# Side-chain changes in a nanobody designed against a cyanobacterial YbjN domain

The starting design is a nanobody (VHH) modelled against helices and an adjoining loop of a YbjN domain-containing protein from Cyanophyceae. All structures and outcomes here are computed predictions about the interface, not measurements.

Target sequence: MTLDPIAPTLAPDSEASLELGLNPIEIIEAVISGLDQSGNPLVNHSDDSSIWKFTYGSATVFVQLTGIGADSTITTWSPVLNLPVANPPGLYEKLLELNWLTTLEARFAIFEHQVMILTSRTLAEIGPGEIARGITIVANLADDYDDALQAEFPAA

Starting nanobody: QVQLVESGGGLVQAGGSLRLSCAASGFTNKILATNWFRRAPGKEREFVAAILRSRDRTFYTDSVQGRFTISRDHAKNTVSLQMNSLRPEDTAVYYCAALTLNGYDLEVYWGQGTRVTVSA

A model of the two together, with the target as the first chain:
Amino acid sequence: MTLDPIAPTLAPDSEASLELGLNPIEIIEAVISGLDQSGNPLVNHSDDSSIWKFTYGSATVFVQLTGIGADSTITTWSPVLNLPVANPPGLYEKLLELNWLTTLEARFAIFEHQVMILTSRTLAEIGPGEIARGITIVANLADDYDDALQAEFPAA
Amino acid sequence: QVQLVESGGGLVQAGGSLRLSCAASGFTNKILATNWFRRAPGKEREFVAAILRSRDRTFYTDSVQGRFTISRDHAKNTVSLQMNSLRPEDTAVYYCAALTLNGYDLEVYWGQGTRVTVSA
């Protein structure tokens, strides 16, 4: 049986099934290759962990995949501001407001004297789209807010 | 206009070879990976091979490993699938797919497919 050519359709939208045949490491590498602006993103693999480092605009972004089984975790983060700052209560209020208004599934947080923007998810029940989205949201928020937060909240 | 166009399909006897080509045009975002999938009569679409933008790393499903080779021609913006030692079970419509990133969203664009028939 010969099928007549059907008029070409536009490519499927971004909500189509993303059964891409790639494992999570391969998806992470593909996404980073589209975002990285350094031309040479770094990667380190160990037995139970992989970590990537790349540059996006003004931001340095890290992605870590830990574990091997169903409970594997992907964490993406970027430092955006060093502490201490001159007005800590003002900063904390601002970060809480941004977490409500702008960060979607990511969040600002404090760790080891730095403000970070981050997301962390187990890989159970998520697909390539959710992996890509977590990485891109953190990268964009870090780039969008690192200079602004540093300017508004100078060092102490 | 974004387009992916497959070519190179046809009829071949078992043990023969074919080379499929996927030409990409009109993309404004980087293509992060190009994949080949196939759909055999009465079956679900299955992954065959992929090539990543990152260092042209390649991946294959087990049943084609060692027989098929995916490659990219950077100058012509095309991806090829060299299929050797073909078997009747390789009979399928072969589709290329391009993975792009648009804002926060991963997008997949599909070609129309090219038919491969491997006769016993």

Numbering is sequential along each chain and follows no antibody scheme. Residues belong to the binder unless labelled as the target's.

N35, F37, F47, L99 and V108 gather around the target loop at L18 to G21. L32 meets target A30, while in CDR2, L52 and F59 rest on target L22 and E26, and R57 forms a salt bridge with target E29. In CDR3, L101 touches target L35, Y104 and L106 lie along the target helix from P128 to N140, and D105 pairs with target R133. Each design is made from, and compared with, the best so far, called the incumbent.

Design 1. T34->L changes a CDR1 residue that has no stable contact with the target. The change is predicted to be damaging and is dropped. Leucine makes no stable contact either, so the contacts do not explain the result.

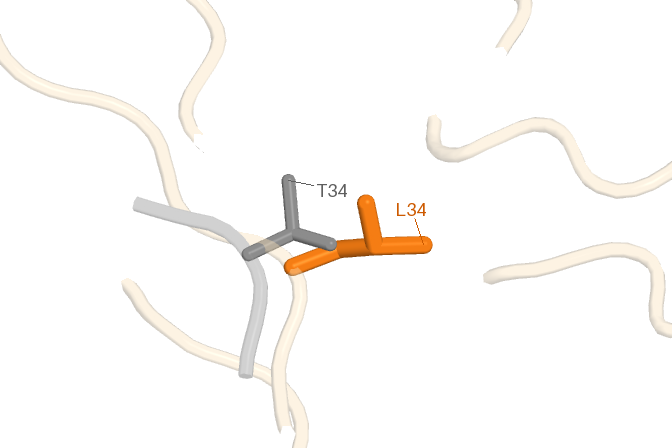
T34->L, with the old side chain gray and the new one orange; target residues, blue in close-ups, are too distant to appear here. Throughout, dashed lines are the polar contacts of just the one model drawn; only those that persist from model to model count as bonds in the text.

Design 2. R53->T shortens a CDR2 residue that grazes target S33. This is predicted to be damaging, and R53 stays. Threonine has no steady partner, and the pose shifts, bringing F47, L52 and S54 against target L22, A30 and S33, respectively. Arginine may help to steady the starting pose despite its light contact.

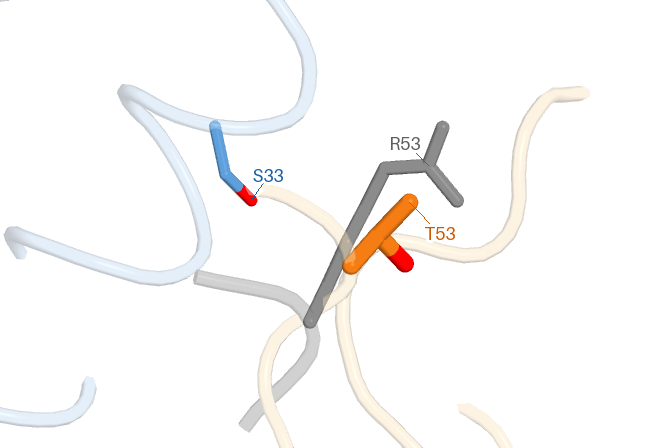
R53->T beside target S33.

Design 3. F59->I + Y104->E + V108->W alters the residues that cover, in turn, target E26, the target helix at R133, T136, I137 and N140, and target L18. The set is predicted to be severely damaging, and no reliable pose emerges. Trading a broad aromatic ring for a charge at 104 is a plausible cause, but the changes cannot be separated.

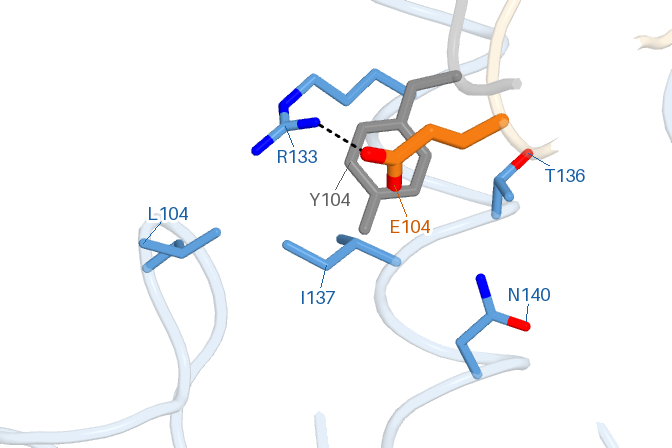
Y104->E among target L104, R133, T136, I137 and N140.

Design 4. R53->L + R57->H replaces the arginine near target S33 and the one paired with target E29. The predicted effect is damaging. In a shifted pose, L53 and S54 lie against target S33, and H57 hydrogen-bonds to target E29. The added packing may fail to repay the lost salt bridge, though either change could be responsible.

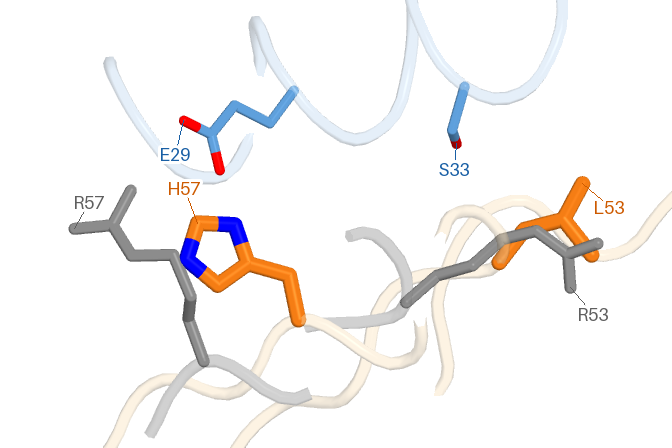
R53->L + R57->H with target E29 and S33.

Design 5. S54->F + L101->F + Y104->L puts rings at positions that skim target S33 and touch target L35, and removes the ring lying along target R133 to N140. Together the changes are predicted to be strongly damaging. The binder cannot be placed with confidence, perhaps because of crowding by the new rings, reduced coverage of the helix, or both.

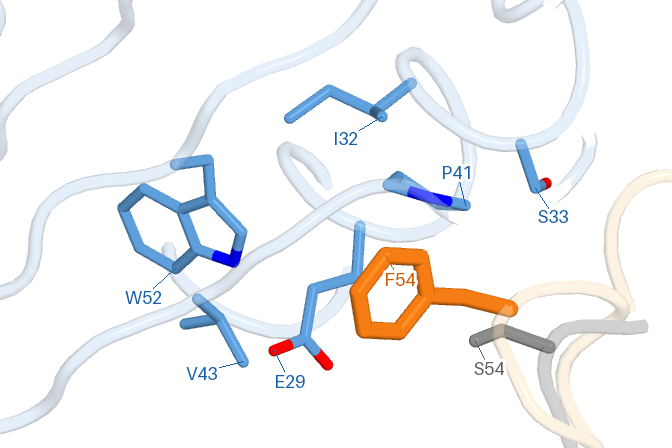
S54->F with nearby target residues, including E29, I32, S33 and W52.

Design 6. L101->G + G103->R removes the side chain that meets target L35 and adds a long, charged one where glycine brushes target T136. The pair is predicted to be highly damaging and yields no dependable pose. Hydrophobic contact is presumably lost, and moving a glycine may also alter the shape of CDR3.

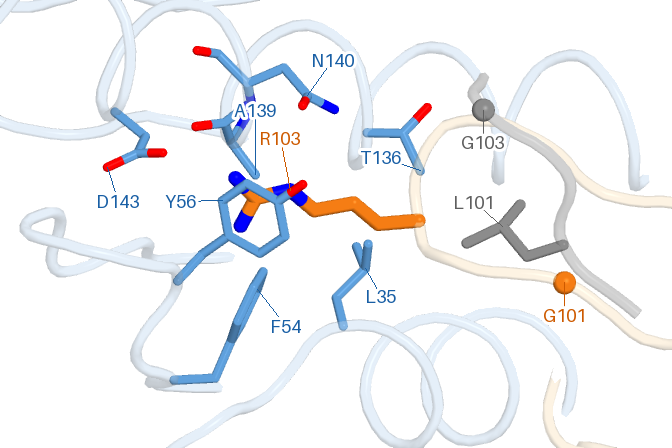
L101->G + G103->R laid onto the incumbent's pose, near target L35, T136 and N140.

Design 7. L32->F + Y104->K enlarges the residue on target A30 and replaces the tyrosine spanning target R133 to N140. Predicted to be severely damaging, the combination leaves the pose uncertain. Lysine could be repelled by target R133. Every design lacking Y104 fares badly, although each carries other changes too.

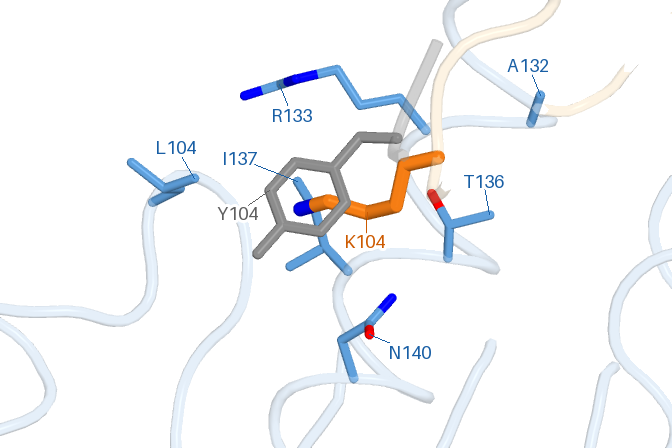
Y104->K laid onto the incumbent's pose, with target R133, T136, I137 and N140.

Design 8. L99->Q puts a polar amide in place of the CDR3 leucine resting on target L20. This change alone is predicted to be strongly damaging, with no trustworthy pose. A likely reason is that glutamine sheds water to enter a hydrophobic site without finding hydrogen-bond partners within reach.

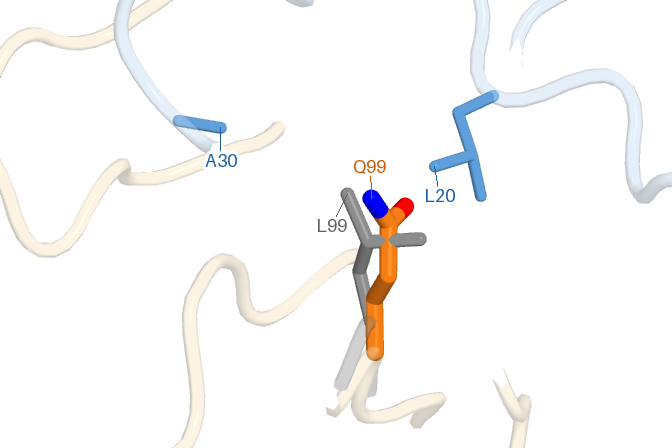
L99->Q near target L20 and A30.

Design 9. Y109->T trims a CDR3 ring in marginal contact with target A11 and P12. The change is predicted to be damaging. Threonine keeps no lasting contact, which suggests that the tyrosine contributes at this edge or helps to support CDR3.

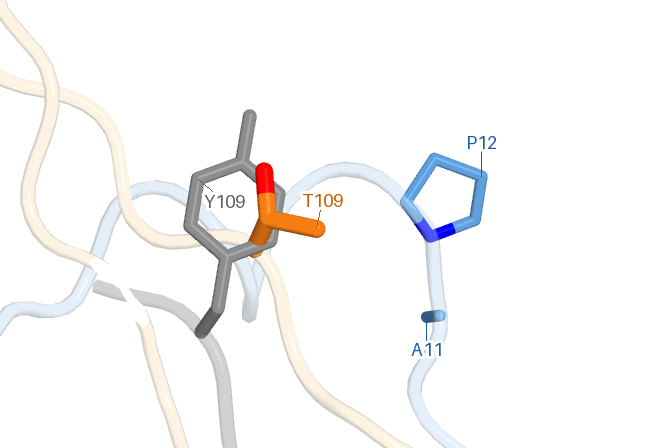
Y109->T beside target A11 and P12.

Design 10. L106->R introduces a charge where leucine sits against target P128, G129 and A132. The prediction is that this is severely damaging, and the complex has no reliable arrangement. These small target residues form a largely nonpolar surface that probably cannot compensate for burying arginine.

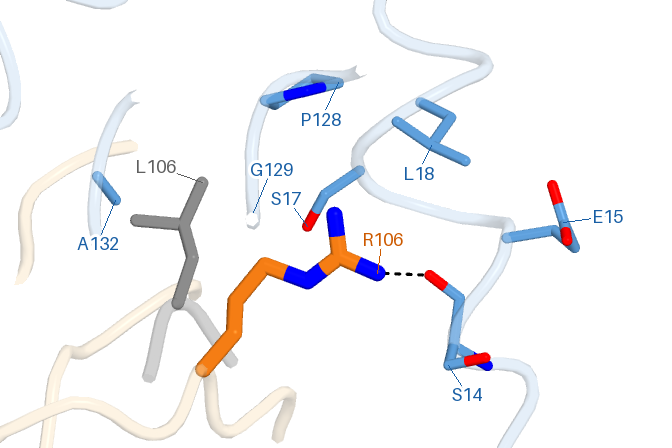
L106->R with target S17, L18, P128, G129 and A132.

Design 11. S54->M + Y109->W enlarges peripheral residues, the first just reaching target S33 and the second target A11 and P12. The pair is predicted to be damaging. Yet M54 now lies against target E29 and S33, and W109 covers target L10, A11 and P12. More contact does not ensure a better design, and these contacts leave the loss unexplained.

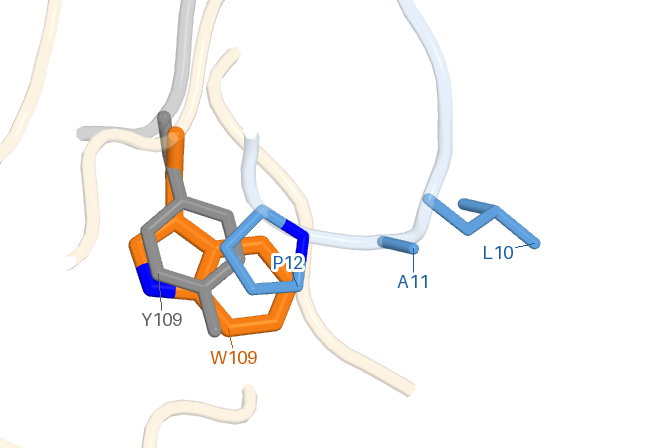
Y109->W alongside target L10, A11 and P12.

Design 12. L106->Y presents an aromatic ring to the patch that leucine covers at target P128, G129 and A132. It is predicted to be highly damaging, so the starting design remains the incumbent. No convincing pose is found. Tyrosine and arginine are both longer and more polar than leucine, suggesting that the site needs a compact hydrophobic group.

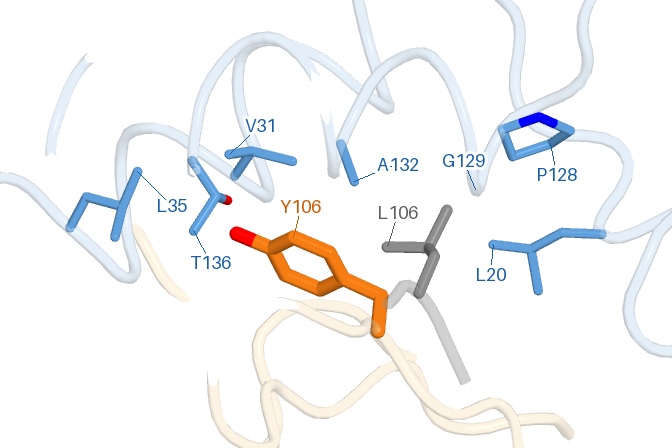
L106->Y amid target residues including V31, P128, G129 and A132.

Design 13. N35->I replaces a CDR1 amide that hydrogen-bonds to the backbone of target L20. The change is predicted to be advantageous, and this design becomes the incumbent. Isoleucine gives up the hydrogen bond and nestles against target L20 instead. Nonpolar contact probably suits this leucine-rich loop better than a polar group that is costly to bury.

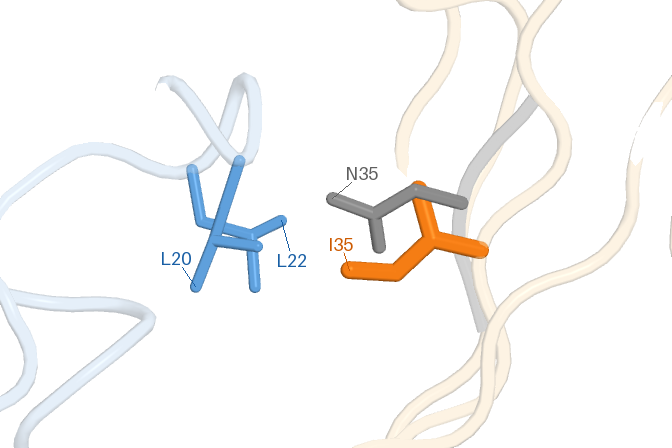
N35->I next to target L20 and L22.

Design 14. L99->Y, made with I35 in place, exchanges the leucine on target L20 for a larger aromatic residue. The predicted effect is strongly damaging, and the incumbent stands. The binder has no well-defined placement, possibly because the ring lacks room among its present neighbours.

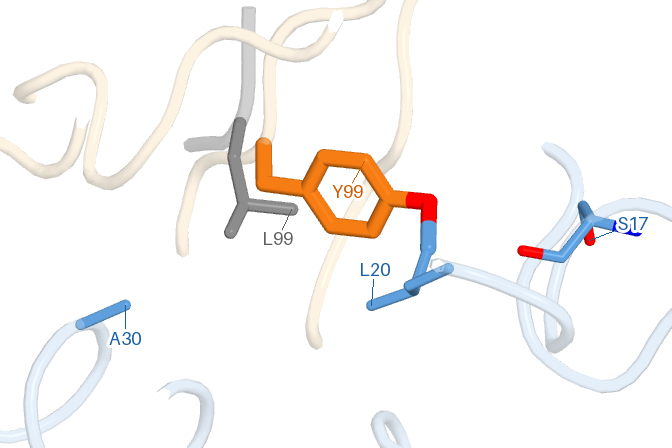
L99->Y with target S17, L20 and A30.

Design 15. R55->I + L99->Y + V108->A changes an arginine at the fringe of target N40 and P41, the leucine on target L20 and the valine on target L18. The combination is predicted to be advantageous, and all three changes carry forward. In a shifted pose, Y99 hydrogen-bonds to the backbone of target L18 and L20 and lies among target L18, L20, L22 and I27. A108 touches target L18 and L20, A97 gains target L20, and I55 has no steady partner. Since tyrosine alone fares badly, its fit depends on one or both accompanying changes. The smaller A108 plausibly makes room, but its effect is not isolated from that of I55.

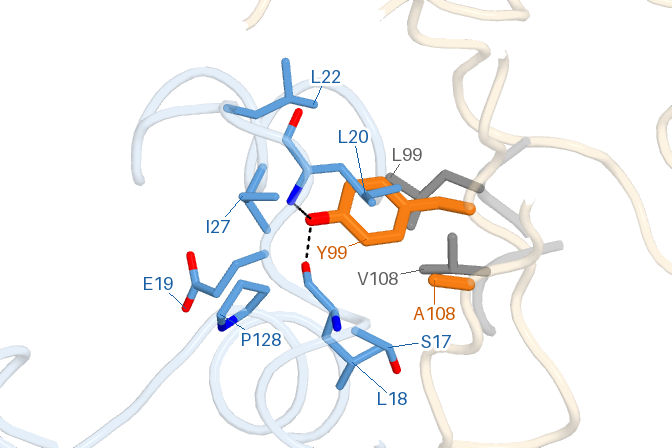
L99->Y + V108->A with target L18, L20, L22 and I27.

Design 16. Y99->W enlarges the ring that sits among target L18, L20, L22 and I27 and bonds to the loop's backbone. This is predicted to be severely damaging, so Y99 is retained. Tryptophan reaches target A30 and P128 but loses target L18 and the backbone hydrogen bonds. The site appears to reward the shape and hydroxyl of tyrosine more than added bulk.

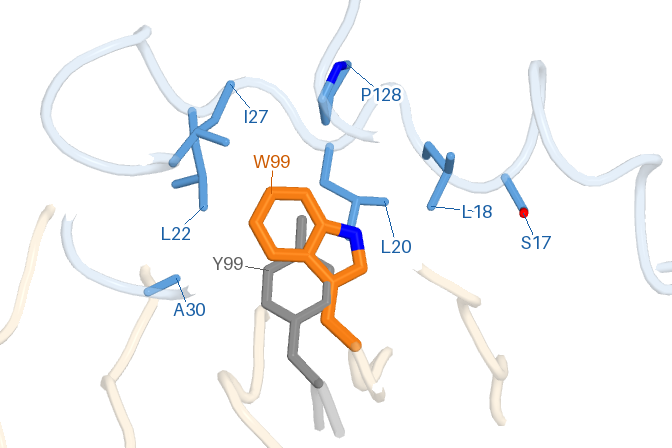
Y99->W surrounded by target L18, L20, L22, I27, A30 and P128.

Design 17. R53->W + S54->R changes adjacent CDR2 residues that each touch target S33 only lightly. Predicted to be advantageous, the pair joins the incumbent. W53 makes no stable contact, but R54 and I55 settle against target S33, and I35 and F47 gain target L22. The benefit may come from subtly better seating, and neither change can be credited alone. R53 is evidently replaceable in this setting.

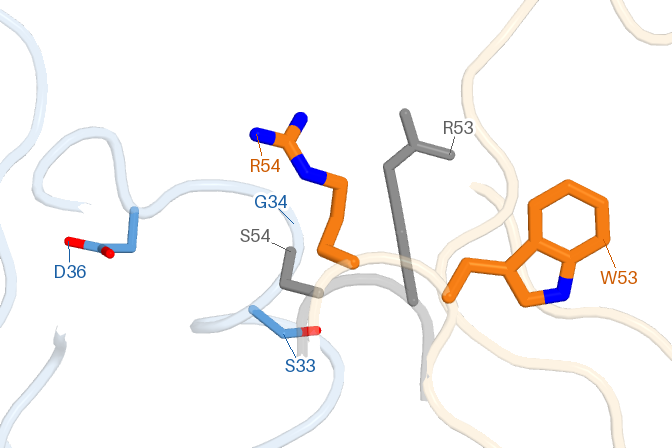
R53->W + S54->R near target S33, G34 and D36.

Design 18. A108->L adds bulk to the residue facing target L18. The change is predicted to be strongly damaging and is not kept. Leucine reaches target L18 and L20, but Y99 no longer packs against target L18, A97 loses target L20, and R45 loses its hydrogen bond to the backbone of target E19. Leucine probably crowds the target loop, consistent with Y99 needing a small neighbour.

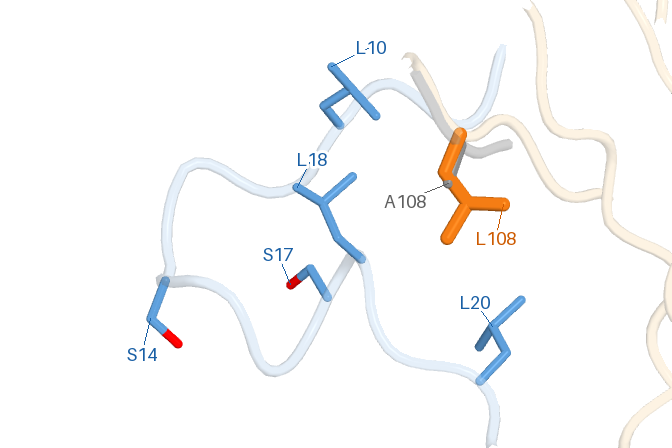
A108->L with target L10, S14, S17, L18 and L20.

The best design overall is design 17, which carries N35->I + R53->W + S54->R + R55->I + L99->Y + V108->A. Its interface is modelled with confidence and is predicted to be far better than that of the starting design.

Final nanobody: QVQLVESGGGLVQAGGSLRLSCAASGFTNKILATIWFRRAPGKEREFVAAILWRIDRTFYTDSVQGRFTISRDHAKNTVSLQMNSLRPEDTAVYYCAAYTLNGYDLEAYWGQGTRVTVSA

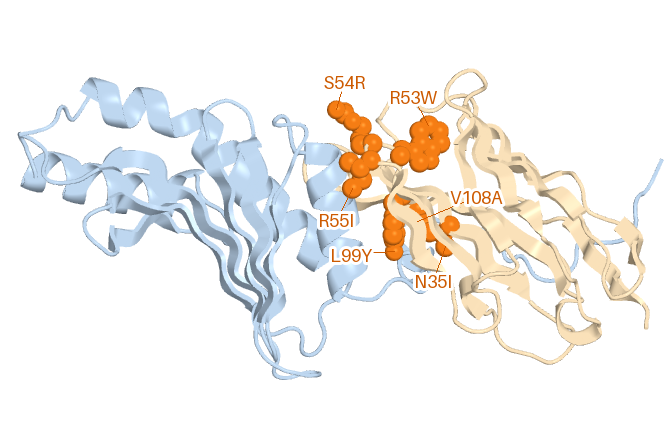
The final complex, with the target pale blue, the binder pale orange and the side chains that differ from the start as orange spheres.

The predictions favor a binder that surrounds target L18, L20 and L22 with closely fitting, mostly hydrophobic side chains. That means isoleucine at 35 and a tyrosine at 99 that also bonds to the target backbone, accompanied by a small residue at 108. Framework residues R45, F47 and W110 complete this patch. Along the target helix from P128 to N140, the favored arrangement keeps leucines at 101 and 106, an aromatic Y104, and D105 opposite target R133. In CDR2, it keeps R57 paired with target E29 and F59 on target E26, with R54 and I55 against target S33. Support is most direct for positions 35, 99, 106 and 108, where single changes isolate the effects.

The predictions disfavor glutamine or tryptophan at 99, large polar or charged residues at 106, bulk at 108 beside Y99, and combinations that remove Y104. Extra contact at the rim is no guarantee of improvement. Neighbouring positions are best judged together, since the same tyrosine at 99 is predicted to be damaging alone and advantageous as part of a combination.